A protein surface that mixes charged helices, β-strand and oily side chains poses a chemical problem: a binder must repay the cost of stripping water from each polar group while fitting the nonpolar ones closely. Here a nanobody faces such a site on an HTH arsR-type domain-containing protein from Candidatus Komeilibacteria. All structures and outcomes below are a model's predictions, plausible but never measured.

The target sequence: MLEQLFGSLSRARIIKFFCTHETERFYLRELARTLDIKVNGLSRELDNLENLGFLTATNEDRKKYYAIDPTFPLREELKGIVSKSTLLLQRSVVRMLQDIRGVQVFILTGIFANQDTGTDILLVGSFDRKRIQSLITGLSRSFYQNLRFTLLRSSEFRYRLEVTDKFIYAILNSSPITIVNKYSR

The starting nanobody: QVQLQESGGGLVQAGGSLRLSCAASERIFNFANLGWFRQGPGKEREFAAAITVEDGSTYYADSVKGRFTISRDNDKNTVYLQMNSLKPDDTAVYYCAASLVATVGPPSRRSDYYYWGQGTQVTVSS

Predicted structure:
């Protein structure tokens, strides 16, 4: 959705990122790492958005920092578009996955919780992994959003809780959106 | 902690071959995508190859396609990187990595890999 509207996947990612971090500033390499975009392509898109007036840039300590320009005339409209796009995707993910038999835990994080947890969907249980991957792939294509997902069996999830696995605990501590949790008693 | 242990690095002549091994814990091998990344002198760590846990599909960076082959041995919980026709530009520290994250695209994004080995040095002399 946002890629088609803005004409570039990278541009859509940058706009979405700044709309969800509107009081912060970031420099080029920090953004490249955070958004997983190559520095040269990112630099070009940041300059385009600065010329548009969406971003403003400040030079400090030999680094160029970018931030959303609070005077940009369409700032609130862009924030609204980004929010509605994410909400529509979230609703579609929940509708598609919540009633699949064998699901014990269903948690949304990452883009849905505005957290950098490394995955967007955690699904735990006894289900057909190929079917789940197919469903999520379909949503990712329809919304032009690469969804990251993590599929675990209940025994593996329990083990990782027991050993305090850093990846799983980052998800649980992200203030995630819990759709299903039949695991805890 | 998850354990990934690389081995098989070393010095090799240009045009030669080398096979890297990555021993993975059972908890990683059976549930994670496994991949190889490399970091050359003065360069960022870059994707080389990956193999998916779901169906064993393989993916390669353009720079190694046709020369490198990733494979897995389910009996030994080990992933291999067979490197043929080696070039001086292949000189790097090679890292085994694992990801519990899946996506629509190739499993080539460095940020999706949360578990890393210590790395093994490969040096290709001219």
């Amino acid at each position: 959705m946002l890629e088609q509207l803005f004409g570039s996947l990278s541009r859509a990612r940058i706009i979405k990122f700044f709309c969800t971090h509107e009081t912060e500033r970031f420099y080029l390499r920090e953004l490249a790492r955070t958004l997983d975009i190559k520095v040269n392509g990112l630099s070009r898109e940041l300059d385009n958005l600065e010329n548009l007036g969406f971003l403003t840039a400040t030079n400090e300590d030999r680094k160029k920092y970018y931030a959303i320009d609070p005077t940009f005339p369409l700032r609130e409209e862009l924030k609204g578009i980004v929010s509605k796009s994410t909400l529509l995707l979230q609703r579609s993910v929940v509708r598609m996955l919540q009633d699949i038999r064998g699901v014990q835990v269903f948690i949304l994080t990452g883009i849905f919780a505005n957290q950098d947890t490394g995955t967007d969907i955690l699904l735990v249980g006894s289900f057909d992994r190929k079917r789940i991957q197919s469903l999520i792939t379909g949503l990712s294509r329809s919304f032009y959003q690469n969804l990251r997902f993590t599929l675990l069996r209940s025994s593996e999830f329990r083990y990782r809780l027991e050993v305090t696995d850093k990846f799983i605990y980052a998800i649980l501590n992200s203030s995630p959106i819990t759709i299903v949790n039949k695991y805890s008693r | 902690q998850v354990q990934l242990q690389e081995s098989g690095g070393g010095l090799v002549q240009a045009g030669g071959s080398l096979r890297l091994s990555c021993a993975a814990s059972e908890r990683i091998f059976n549930f994670a995508n496994l991949g190889w990344f490399r970091q050359g002198p003065g360069k960022e760590r870059e994707f080389a190859a990956a193999i998916t846990v779901e169906d064993g599909s393989t993916y390669y960076a353009d720079s190694v396609k046709g020369r490198f082959t990733i494979s897995r041995d389910n009996d030994k919980n080990t992933v291999y990187l067979q490197m043929n026709s080696l070039k001086p530009d292949d000189t790097a520290v090679y890292y085994c990595a694992a990801s519990l994250v899946a996506t629509v695209g190739p499993p080539s994004r460095r940020s999706d890999y949360y578990y890393w080995g210590q790395g093994t040095q490969v040096t290709v002399s001219s």

Residues are numbered sequentially along each chain, not by an antibody scheme. Each round makes one swap in the nanobody and compares it with the baseline, the best design so far.

## Round 1: A102P

Ala102, in CDR3, rests against the target's Phe149, and their backbones share a hydrogen bond. What does proline do here?

Predicted affinity falls steeply, and the model cannot place the binder with confidence. Proline lacks a backbone NH and restricts the chain's shape, so it probably disrupts pairing with the target's strand.

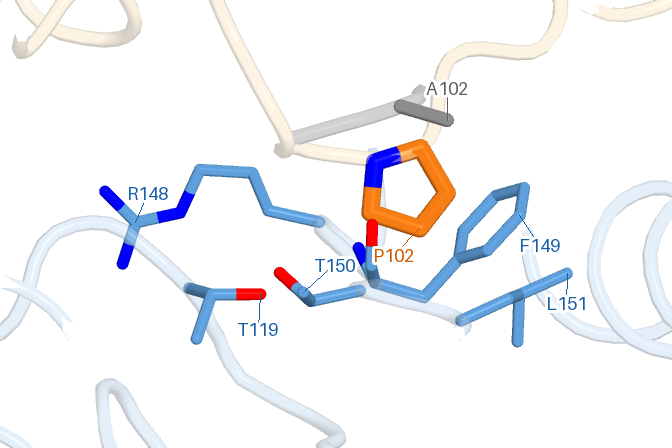
A102P overlaid on the earlier pose near target Arg148, Phe149 and Thr150, with the old side chain gray, the new one orange and target residues blue. In every panel, a dashed line is a polar contact in that particular model; the description keeps to bonds found in a majority of the models.

## Round 2: A102M

How does methionine fare in place of the same alanine, beside target Phe149?

It comes out ahead in the prediction, and A102M joins the baseline. The backbone bond and Phe149 contact persist, while binder Arg109 stops pressing against target Asp36. A longer, flexible nonpolar chain plausibly buries more surface without disturbing the backbone.

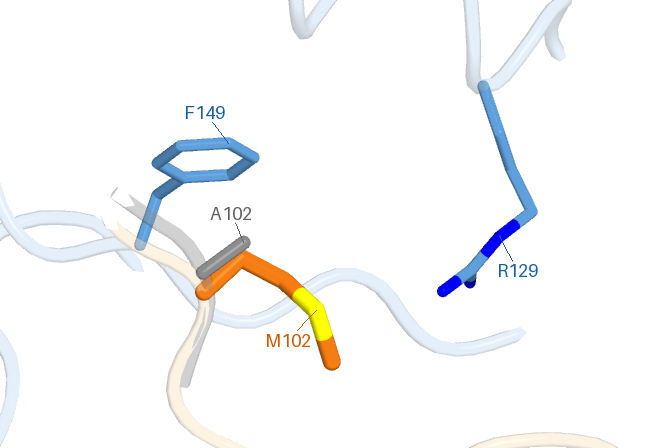
A102M with target Arg129 and Phe149.

## Round 3: V101W

Next door, binder Val101 lies against target Arg148 and Phe167. What happens with tryptophan?

The variant is far less likely to bind, by the model, and no reliable arrangement emerges. The large indole ring may not fit where compact valine sits.

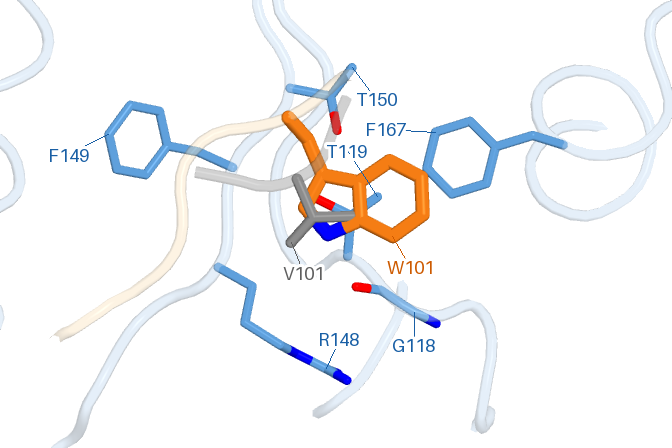
V101W overlaid on the earlier pose, among target residues including Thr119, Arg148 and Phe167.

## Round 4: N30S

Asn30, in CDR1, has no lasting contact with the target. Does serine make a difference?

The prediction hardly moves, so the baseline stays. Serine also finds no partner, which likely explains the tie, although binder Tyr115 picks up contact with target Asp165.

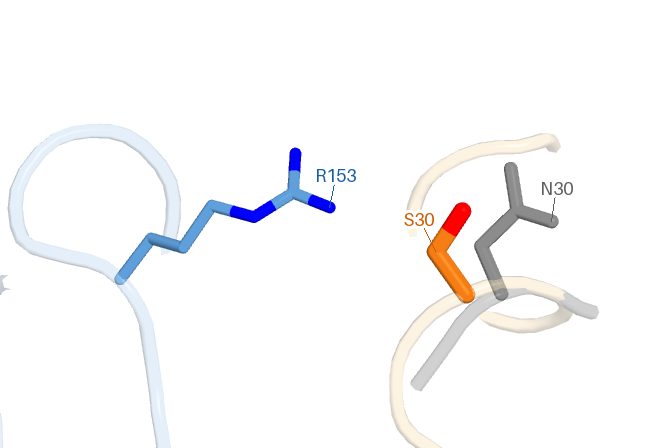
N30S with target Arg153.

## Round 5: L100Y

Leu100, in CDR3, touches target Phe167 and makes a backbone hydrogen bond with target Thr150. How does tyrosine compare?

It underperforms badly in silico. Tyrosine meets target Leu152 and Arg160 and hydrogen-bonds to Glu156 and Arg160, but both original contacts vanish, and binder Phe31 leaves target Glu156. The new polar bonds apparently cannot replace leucine's fit.

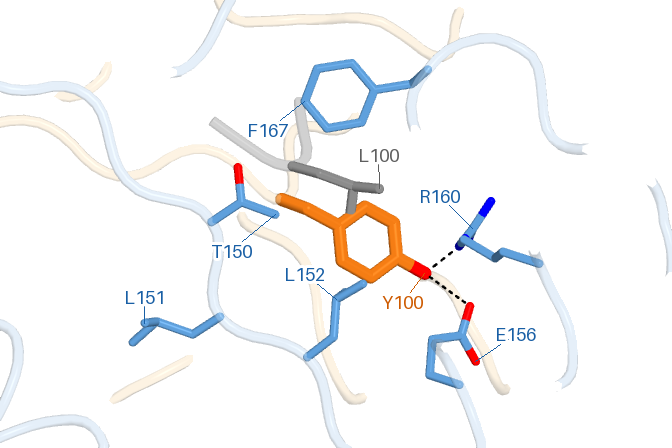
L100Y with target residues including Thr150, Glu156, Arg160 and Phe167.

## Round 6: F29S

Phe29, in CDR1, makes no steady contact with the target. What follows when it becomes serine?

The swap is predicted to improve binding, and the baseline now carries A102M+F29S. Ser29 itself stays out of contact, but its neighbors change partners. Binder Glu26 gains a salt bridge to target Arg160, Asn30 meets target Glu156, and Val101 reaches target Thr119. Meanwhile, binder Arg27 loses its bridge to target Glu156 and its contact with Tyr159, and binder Phe31 parts from Glu156. Removing the ring may let CDR1 settle differently, though no single contact can take the credit.

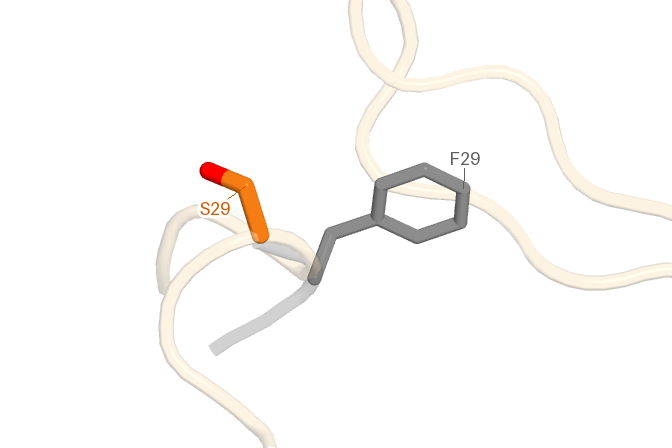
F29S, with no target residue near enough to draw.

## Round 7: E54A

Glu54, in CDR2, forms a salt bridge with target Arg129. What is the effect of alanine?

Predicted affinity stays about level, and the swap is not kept. Ala54 makes no lasting contact. The bridge may be worth little because water solvates both charges well when they are apart.

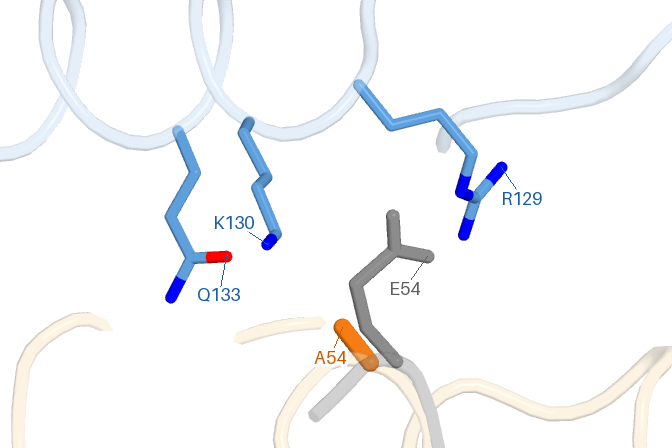
E54A with target Arg129, Lys130 and Gln133.

## Round 8: Y115W

Tyr115, in CDR3, hydrogen-bonds to target Asp165. How does tryptophan do?

It ties in the prediction, leaving the baseline unchanged. Trp115 trades the bond for contact with target Phe167, while binder Glu54 gains a hydrogen bond to target Gln133. These changes may roughly cancel.

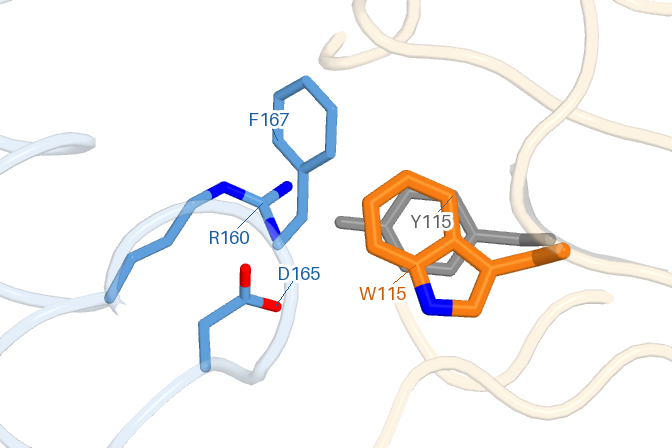
Y115W with target Arg160, Asp165 and Phe167.

## Round 9: V104I

Val104, in CDR3, sits against Thr137 and Ser140 on a target helix. What does isoleucine's extra carbon change?

The design is about as likely to bind, by the model, so valine stays. Ile104 keeps both contacts and adds target Asn146, but these polar neighbors probably offer little reward for extra hydrocarbon.

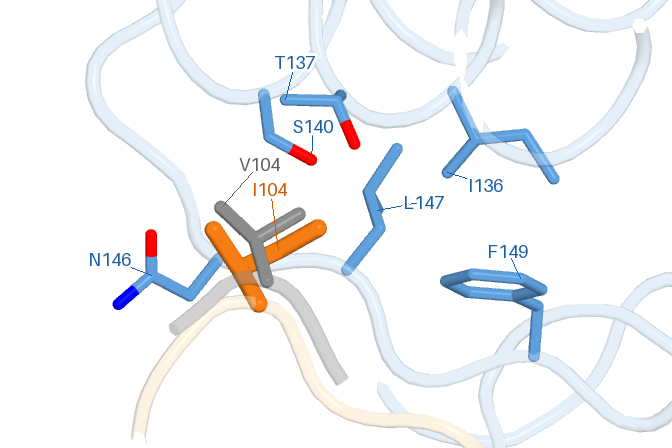
V104I with target residues including Thr137, Ser140 and Asn146.

## Round 10: Y114K

Tyr114, in CDR3, leans on target Phe167. How does lysine perform there?

It matches the baseline in silico without replacing it. Lys114 still touches Phe167, presumably through its hydrocarbon stem. Elsewhere, binder Glu54 exchanges its bridge to target Arg129 for contact with Lys130, and binder Thr103 bonds to the backbone of target Leu147. Binder Val101 and Val104 lose target Thr119 and Ser140, respectively.

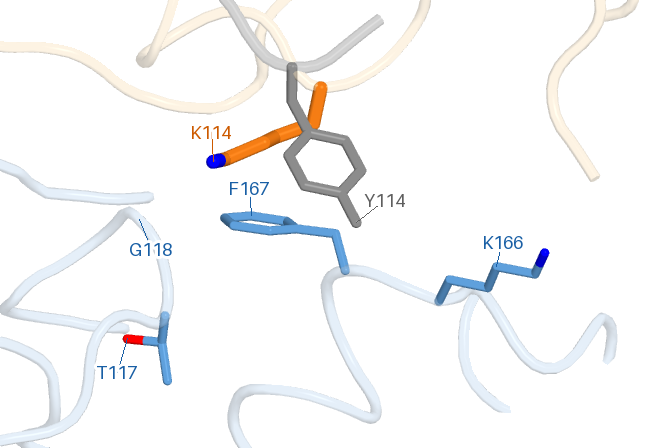
Y114K with target residues including Lys166 and Phe167.

## Round 11: Y114F

Phenylalanine keeps the ring that Tyr114 sets against target Phe167 but lacks the hydroxyl. Does that matter?

Predicted binding is essentially unchanged, and tyrosine remains. Phe114 contacts target Lys166 as well as Phe167, and the hydroxyl appears dispensable.

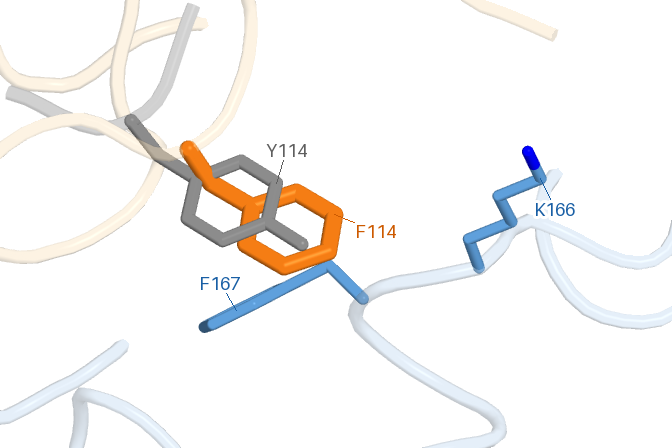
Y114F with target Lys166 and Phe167.

## Round 12: L100V

In the current baseline, Leu100 nestles against target Arg160 and Phe167. What about the shorter valine?

Valine comes out behind in the prediction. It touches target Thr150 and Phe167 but loses Arg160, which now hydrogen-bonds to binder Tyr115. Alongside the tyrosine result, this suggests a space matched to leucine's length and shape.

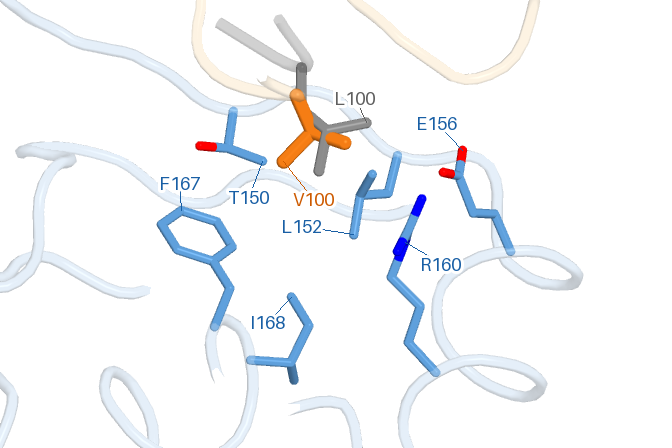
L100V with target residues including Thr150, Arg160 and Phe167.

## Round 13: Y115L

Binder Tyr115 still holds its hydrogen bond to target Asp165. How does leucine fare instead?

Predicted affinity holds roughly steady, and the baseline stands. Leu115 only grazes target Lys166. Hydrogen bonds appear from binder Leu100, Thr103 and Tyr114 to target Thr150, Leu147 and Arg160, respectively, while the valines again lose target Thr119 and Ser140. As with tryptophan, the Asp165 bond seems optional.

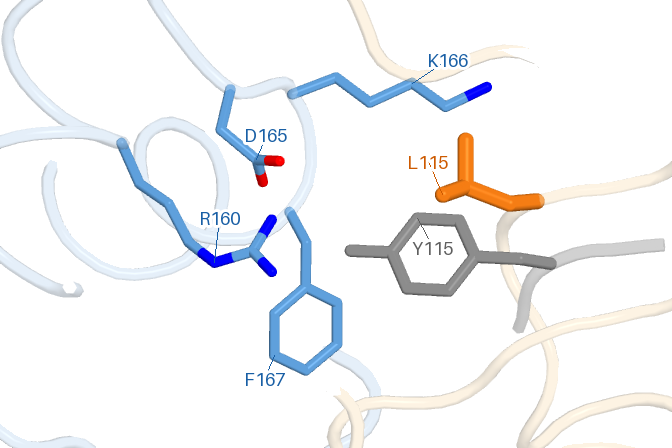
Y115L with target Arg160, Asp165, Lys166 and Phe167.

## Round 14: Y114R

What happens when arginine takes the place of Tyr114 against target Phe167?

The two finish level in the prediction, so the swap is dropped. Arg114 retains the contact, though binder Val101 loses target Thr119. Every residue tried here reaches Phe167, suggesting that either a ring or a long chain will serve.

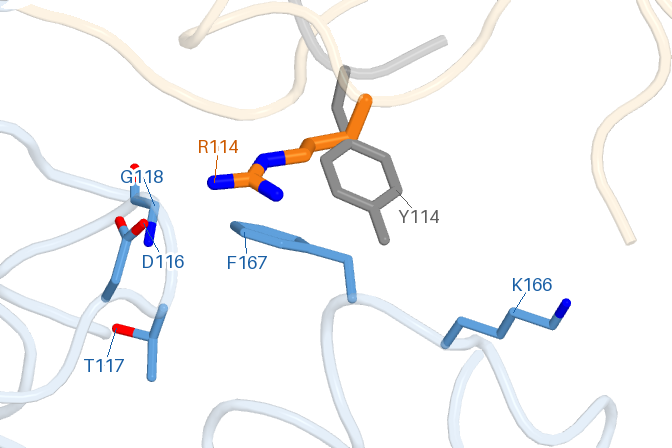
Y114R with target residues including Asp116, Lys166 and Phe167.

## Round 15: N30Q

Since round 6, binder Asn30 has touched target Glu156. What does the longer glutamine do?

It performs much like the baseline in silico and is not adopted. Gln30 hydrogen-bonds to target Arg160 instead, probably exchanging one modest contact for another.

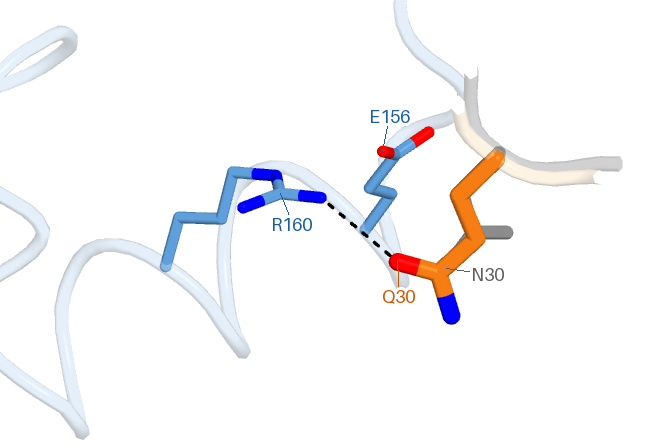
N30Q with target Glu156 and Arg160.

## Round 16: L100R

Binder Leu100 remains against target Arg160 and Phe167. How does arginine compare in this spot?

It is predicted to impair binding severely, and the model finds no dependable placement. A long, positive side chain beside target Arg160 plausibly adds repulsion to a poor fit.

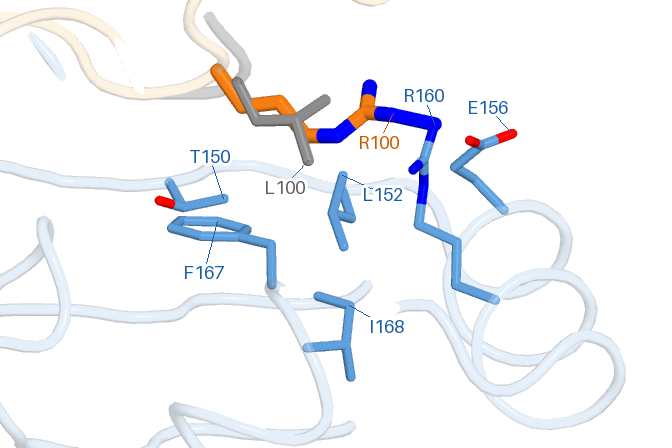
L100R with target residues including Glu156, Arg160 and Phe167.

## What the target asks of a binder

The best design is A102M+F29S. It is far more likely to bind than the start, by the model, and its interface is predicted with confidence.

Its sequence: QVQLQESGGGLVQAGGSLRLSCAASERISNFANLGWFRQGPGKEREFAAAITVEDGSTYYADSVKGRFTISRDNDKNTVYLQMNSLKPDDTAVYYCAASLVMTVGPPSRRSDYYYWGQGTQVTVSS

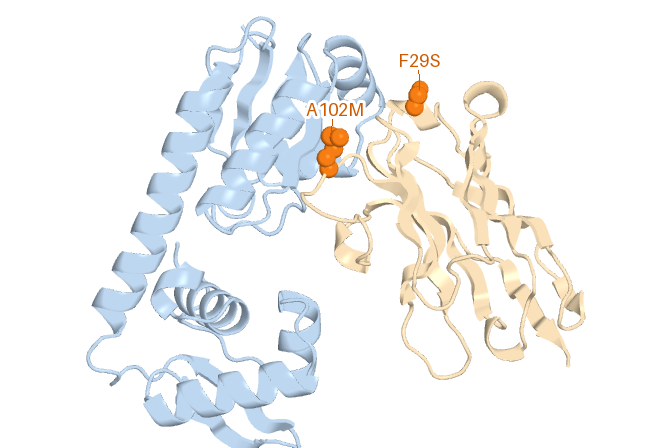
The final complex, with the target pale blue, the binder pale orange and the changed side chains as orange spheres.

The predictions favor an interface built around binder positions 100 to 102. Position 100 prefers leucine against target Arg160 and Phe167, over valine, tyrosine or arginine. At 101, compact valine fits among target Thr119, Arg148 and Phe167, and tryptophan is best avoided. Position 102 needs a backbone able to bond with target Phe149, which argues against proline. Methionine suits it, touching target Gln133, Phe149 and Leu151 in the final model.

In CDR1, the model prefers serine to phenylalanine at 29, apparently through the loop's arrangement, in which binder Glu26 pairs with target Arg160. Binder positions 30, 54, 104, 114 and 115 tolerate the swaps tried without a clear gain. Overall, the predictions favor intact backbone pairing flanked by well-sized nonpolar side chains, with more freedom in the surrounding contacts.